Tuning a minibinder against a bacterial protein

The surface this binder covers is mostly helical, with loops contributing too. It offers exposed aromatic rings, a leucine, and a mix of polar and charged side chains, including arginines and aspartates. It belongs to a bacterial large polyvalent protein-associated domain-containing protein, and the sequence here may be just one domain.

Target: MVLEELLKHDETFRYQLLSRMVEDCNYYLGYGNRNTRDLWANDEWEQIEIMQALYESFPPEKKPEWLTPDDILGYGERMLTPLGEI

Starting design, a helical minibinder of 93 residues: QHHNRRYSAAEKAEWKKALIANIGSKIFLKLAEAGYSSDEIDELANALAEIIVNEADDSDGEITDEEMEEIDDLVHARIDAIETKEDLEALVQ

Computed backbone of the complex, before any changes:
């Protein structure tokens, strides 16, 4: 499913997807042993790109309180730097 | 990982929770493609993920790396076998 189509879904769907994509990153970085199939997007760069777009699709008052843009960038740094960060 | 590390029952429970959540993301997509409403998808994805993971896990209170990998492969194969809405409905009962 392409990013443009994902953004046409309602707020409930987009919020739930963003939440699950964050959990996928946590699994990838932990027990998932950096397996790309752990990620909803099946690609590290696409995962972060979609998470950023979903996050920005919400007006400020509807953005998740438990997630910040810096958190998403932090996932990107950790997922795209496998050997240097262990 | 080349060695077959053994995990405690507490570590297995933590991993299994994480696996259920991760598998829920895959089922979330399947439910959306099958036309389930956004109001029902999240809860149903969690319930179905738990069913699938529990069916695959026949290990004792502890687990090894090899068993974790086998369960991971089994659940992904099970998810890939979900092709129709009827397949999803069979899981719900």
């Amino acid at each position: 499913m392409v990013l443009e189509e994902l953004l046409k879904h309602d707020e409930t769907f987009r919020y739930q997807l963003l939440s699950r994509m964050v959990e996928d990153c946590n699994y990838y970085l932990g027990y998932g042993n950096r397996n790309t199939r752990d990620l909803w997007a099946n690609d590290e760069w696409e995962q972060i790109e979609i998470m950023q777009a979903l996050y920005e699709s919400f007006p400020p008052e509807k953005k998740p309180e438990w997630l910040t843009p810096d958190d998403i960038l932090g996932y990107g740094e950790r997922m795209l730097t496998p050997l240097g960060e262990i | 990982q080349h060695h077959n590390r053994r995990y405690s029952a507490a570590e297995k429970a933590e991993w299994k929770k994480a696996l259920i959540a991760n598998i829920g993301s895959k089922i979330f997509l399947k439910l959306a493609e099958a036309g389930y409403s956004s109001d029902e998808i999240d809860e149903l994805a969690n319930a179905l993920a738990e069913i699938i993971v529990n069916e695959a896990d026949d290990s004792d209170g502890e687990i090894t790396d090899e068993e974790m990998e086998e369960i991971d492969d089994l659940v992904h194969a099970r998810i890939d076998a979900i092709e129709t809405k009827e397949d999803l409905e069979a899981l719900v009962q």

Every structure and outcome here comes from comparing computed models of the complex, and none is measured. Each trial mutates the best design so far and is judged against it.

What happens when binder His76, in the third helix, changes to Asn?

Prediction: Expected affinity holds steady, and His76 stays. Either side chain rests against target Arg37, which suggests that this contact does not need a ring.

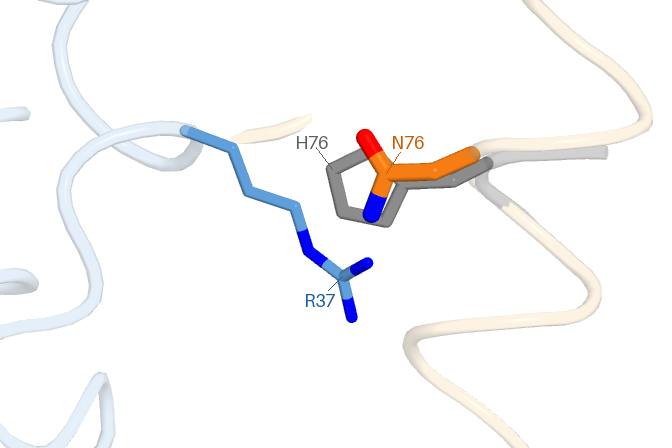
His76 to Asn beside target Arg37, with the old side chain gray, the new one orange and the target blue. Each close-up shows one of several predicted models, with close polar atoms joined by dashes; a bond that most other predictions lack is treated as absent in the text.

What about Ser25 to Glu in the binder's first helix, with Ala45 to Arg in its second?

Prediction: This is a far poorer predicted binder, with no reliable placement on the target. Ser25 had hydrogen-bonded to target Asp24, and Ala45 grazed target Arg20. Each mutation may bring like charges together, but their effects cannot be separated.

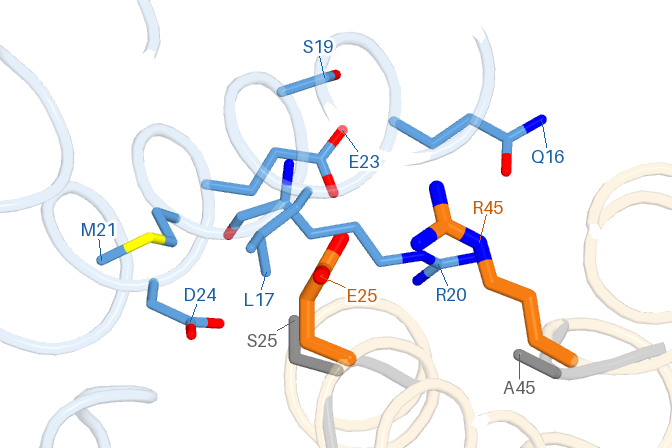
Ser25 to Glu and Ala45 to Arg, laid onto the earlier pose near target Arg20, Glu23 and Asp24.

How does Phe28 to Arg, in the first helix, fare?

Prediction: Modelled affinity falls. The ring nestles against target Phe13, Gln16, Leu17 and Arg20, whereas arginine only brushes Gln16, and the binder shifts. A positive charge probably suits neither the greasy patch nor its arginine.

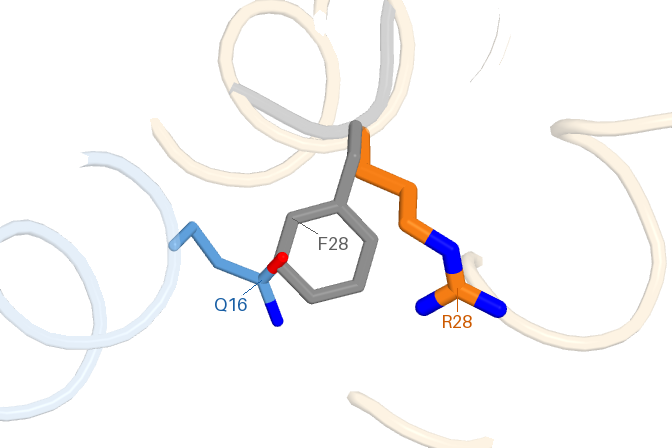
Phe28 to Arg near target Gln16, with the old binder laid onto the new pose.

What does Ser25 to Lys do?

Prediction: The predicted loss is large. Lysine replaces serine's hydrogen bond to target Asp24 with a salt bridge, and reaches target Trp40 and the Asp38 backbone. These attractive contacts do not explain the result, although others are lost elsewhere. The site may simply favor a short side chain.

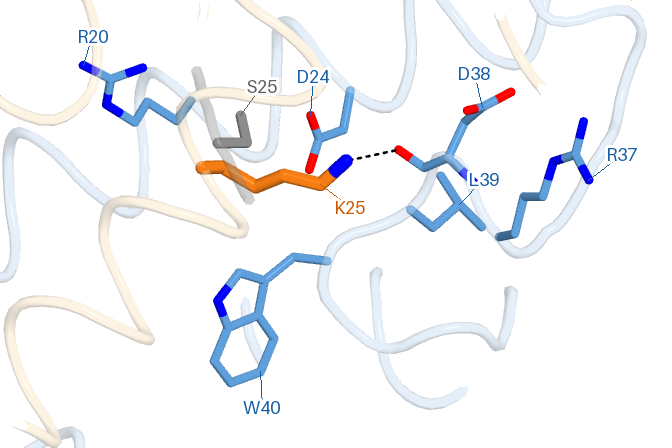
Ser25 to Lys among target Arg20, Asp24, Asp38 and Trp40.

And Ala45 to Asn?

Prediction: It is expected to reduce affinity. Asparagine presses more closely on target Arg20, but binder Ser38 loses its contacts with target Asp10 and Phe13. The added bulk may unsettle the second helix.

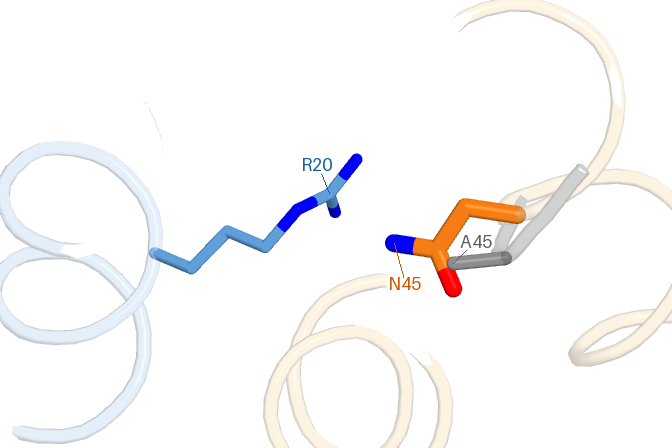
Ala45 to Asn beside target Arg20.

Next door, what comes of Asn46 to Asp?

Prediction: Computed affinity is about the same, so the starting design stands. A hydrogen bond to target Arg20 becomes a salt bridge, with no evident benefit from the charge.

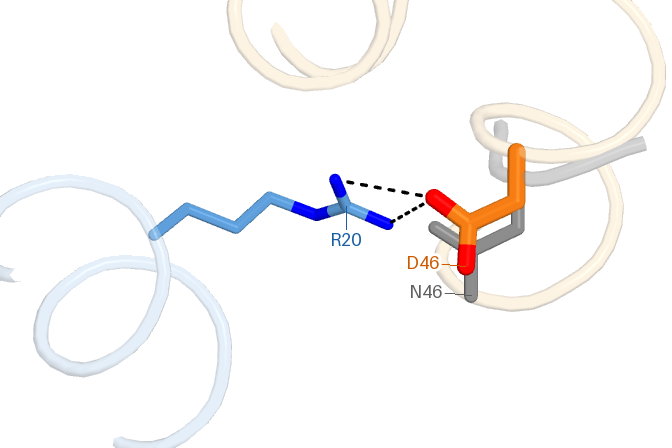
Asn46 to Asp beside target Arg20.

What is the effect of Trp15 to Phe, in the first helix?

Prediction: This is a better predicted binder, and it becomes the best design so far. Both rings lie against target Tyr31. Elsewhere, binder Lys26 trades hydrogen bonds to the target's backbone for a salt bridge with target Asp38, so the smaller ring may let the helix settle differently.

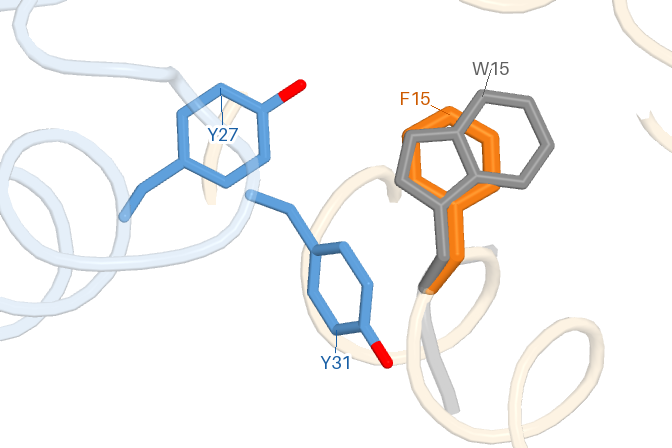
Trp15 to Phe with target Tyr27 and Tyr31.

How do Ser38 to Asn, in the second helix, and Lys85 to Ala, in the fourth, fare together?

Prediction: Expected affinity rises, and both mutations carry forward. Like serine, Asn38 touches target Gln16 and hydrogen-bonds to target Arg20, though the hydrogen bond to Gln16 goes. Position 85 has no lasting target contact either way. The contacts do not explain the gain, and neither mutation can claim it alone.

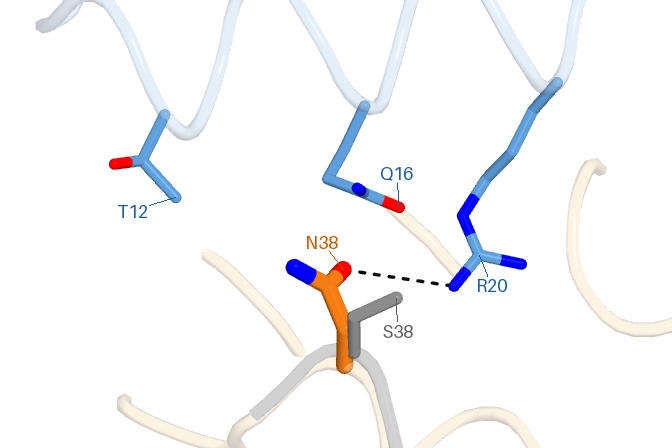
Ser38 to Asn with target Thr12, Gln16 and Arg20.

What about Phe15 to Tyr with Phe28 to His?

Prediction: Modelled affinity falls steeply. Both rings keep their neighbors, and His28 even adds a hydrogen bond to target Arg20. Burying more polar rings may be costly, at either position or both.

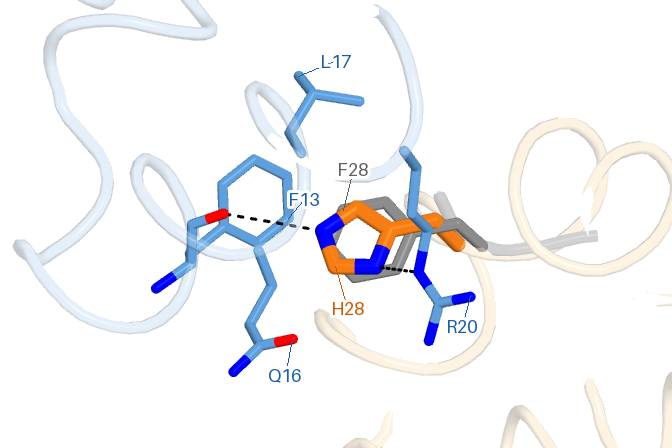
Phe28 to His among target Phe13, Gln16, Leu17 and Arg20.

What follows from Leu19 to Pro?

Prediction: A large predicted loss, with no trustworthy model of the complex. Leucine only skims target Tyr27, so the likelier cause is structural: proline lacks the backbone hydrogen that a helix uses for bonding, and may distort the first helix.

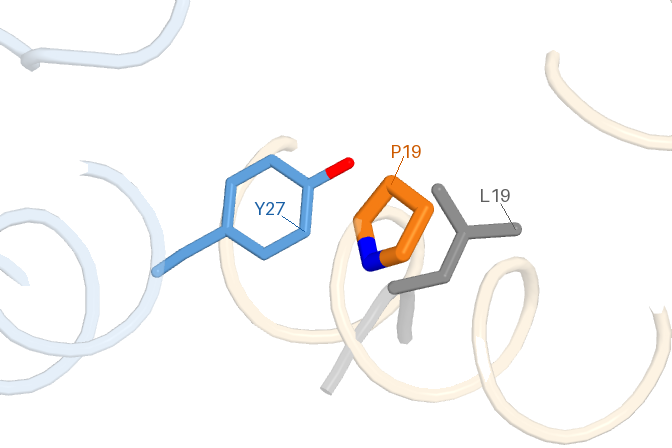
Leu19 to Pro near target Tyr27.

How about Glu14 to Asp in the first helix, with Met68 to Ile in the third?

Prediction: Expected affinity hardly moves, and neither is kept. Asp14 hydrogen-bonds to target Tyr31, which glutamate scarcely reached, while Ile68 gives up most of methionine's contact with that ring.

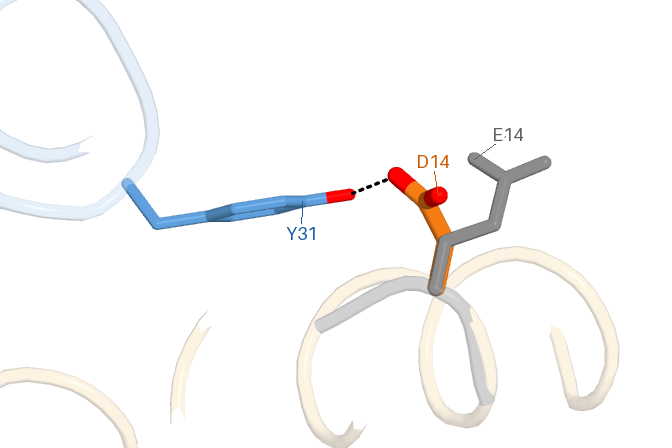
Glu14 to Asp beside target Tyr31.

And Glu14 to Asp alone?

Prediction: Computed affinity is again level, so Glu14 stays. The same hydrogen bond to target Tyr31 forms with binder Met68 intact, suggesting that Ile68 was not masking a benefit.

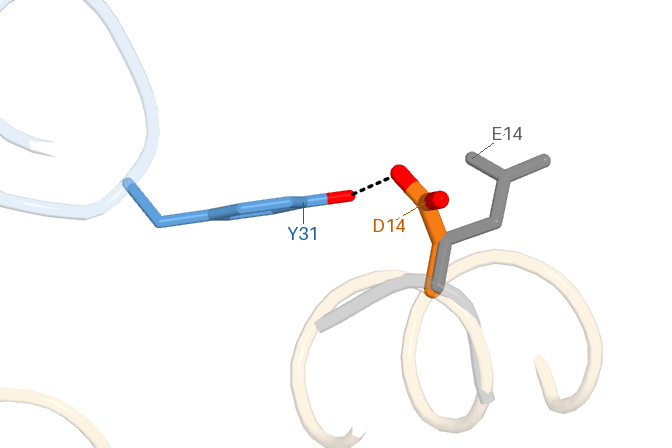
Glu14 to Asp, with target Tyr31 drawn.

What do Ala18 to Trp and Glu33 to Asn, both in the first helix, bring?

Prediction: The pair makes a poorer predicted binder. Alanine sits against target Tyr27 and Tyr31, and tryptophan extends that contact to target Glu23 and Asn26. Position 33 remains marginal, near target His9. The big ring may crowd a snug site, though this trial does not isolate it.

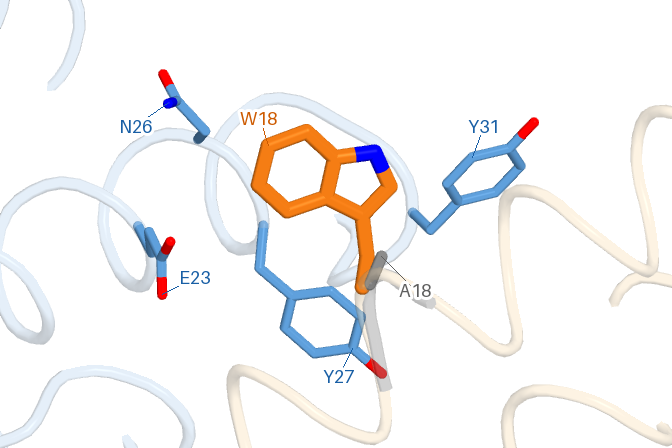
Ala18 to Trp among target Glu23, Asn26, Tyr27 and Tyr31.

What does Asp65 to Glu, in the third helix, do?

Prediction: No real change in affinity is expected, and the mutation is set aside. Neither acid makes steady contact with the target.

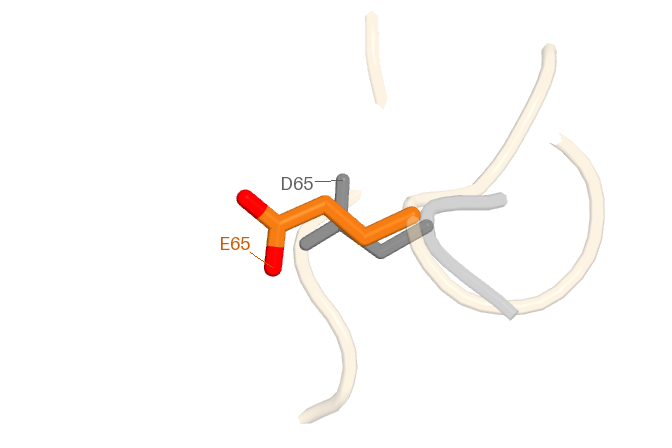
Asp65 to Glu, with no target residue close enough to draw.

How does Phe15 to Asn fare with Asp42 to Asn, in the second helix?

Prediction: Together they are expected to reduce affinity sharply. Asn15 still meets target Tyr31, but without a ring, and Asn42 swaps a salt bridge with target Arg20 for hydrogen bonds. The lost aromatic surface, the lost charge or both could be responsible.

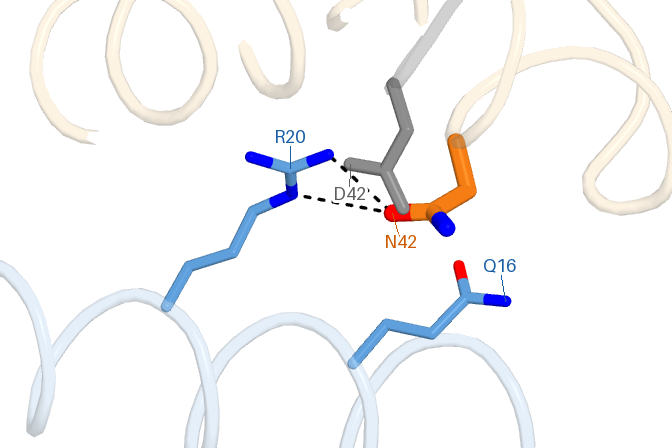
Asp42 to Asn near target Gln16 and Arg20, with the old binder laid onto the new pose.

What about Phe28 to Met with Asp72 to Ser, in the third helix?

Prediction: The result is a much poorer predicted binder. Methionine retains target Phe13, Gln16 and Leu17 as neighbors but misses Arg20. Ser72 removes a like charge near target Asp38, yet loses the hydrogen bond to target Asn35. A flexible chain may replace the flat ring badly, but either mutation could contribute.

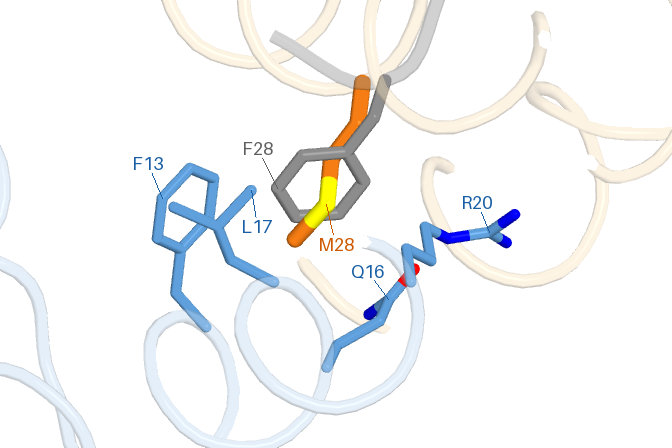
Phe28 to Met among target Phe13, Gln16, Leu17 and Arg20.

What comes of Glu83 to Ser, in a binder loop?

Prediction: Modelled affinity is essentially unchanged, and Glu83 remains. Neither residue engages the target consistently.

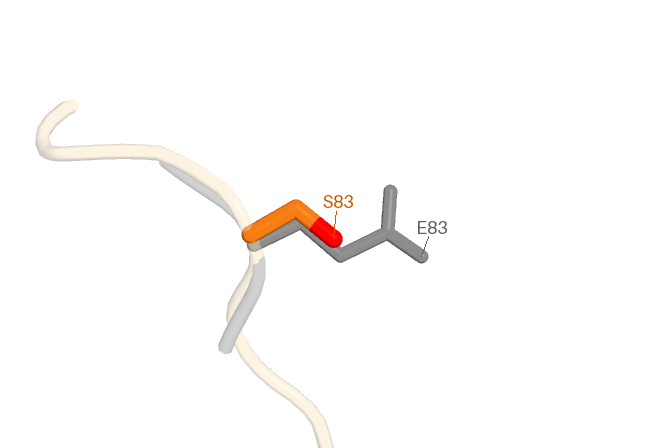
Glu83 to Ser, with no target residue near enough to show.

And Phe15 to Glu with Gly24 to Asn, both in the first helix?

Prediction: The predicted loss is large, and the binder cannot be placed with confidence. Glutamate puts a charge where a ring met target Tyr31, while asparagine adds bulk where glycine lay just within reach of target Arg20. Either might disrupt the fit.

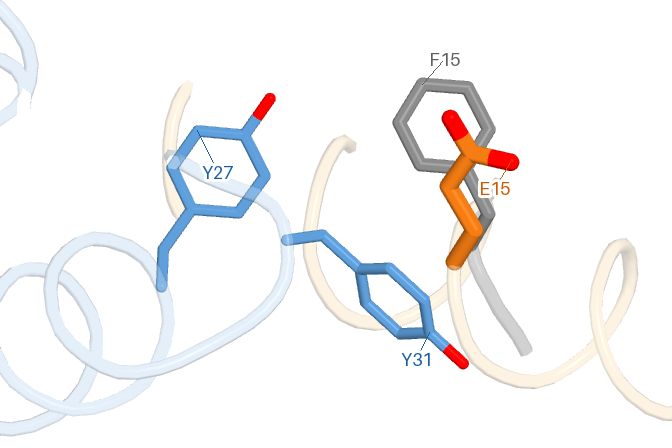
Phe15 to Glu with target Tyr27 and Tyr31.

The best design overall carries Trp15 to Phe, Ser38 to Asn and Lys85 to Ala. It is a far better predicted binder than the start, with a confidently modelled interface.

Final design: QHHNRRYSAAEKAEFKKALIANIGSKIFLKLAEAGYSNDEIDELANALAEIIVNEADDSDGEITDEEMEEIDDLVHARIDAIETAEDLEALVQ

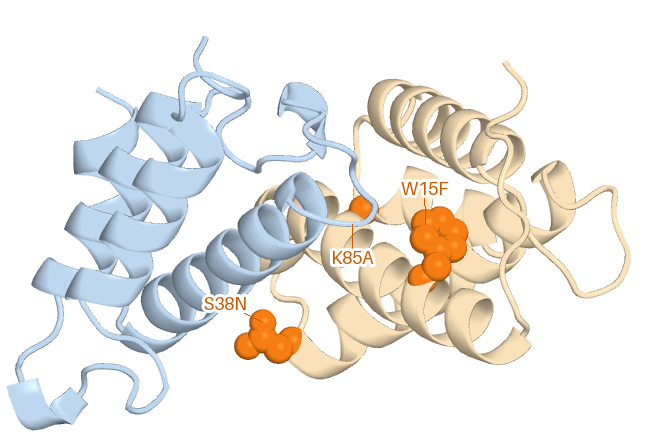
The final complex, with the target pale blue, the binder pale orange and the side chains that differ from the start as orange spheres.

For this target, the predictions favor an unbroken first helix carrying nonpolar rings: binder Phe28 on the patch around target Phe13 and Leu17, and binder Phe15 against target Tyr31. Between them they favor small side chains, with binder Ser25 bonding to target Asp24 and, less certainly, binder Ala18 against the target's tyrosines.

Polar contacts complete the modelled interface. Binder Asn38 and Asp42 meet target Arg20, binder Lys26 pairs with target Asp38, and binder Asp80 pairs with target Arg37, though none is tested alone. The predictions argue against proline at binder position 19, a long charged residue at 25, arginine at 28 and extra bulk at 45. More polar residues at 15 also look risky, on the evidence of paired mutations. An added hydrogen bond or salt bridge does not by itself promise a predicted gain.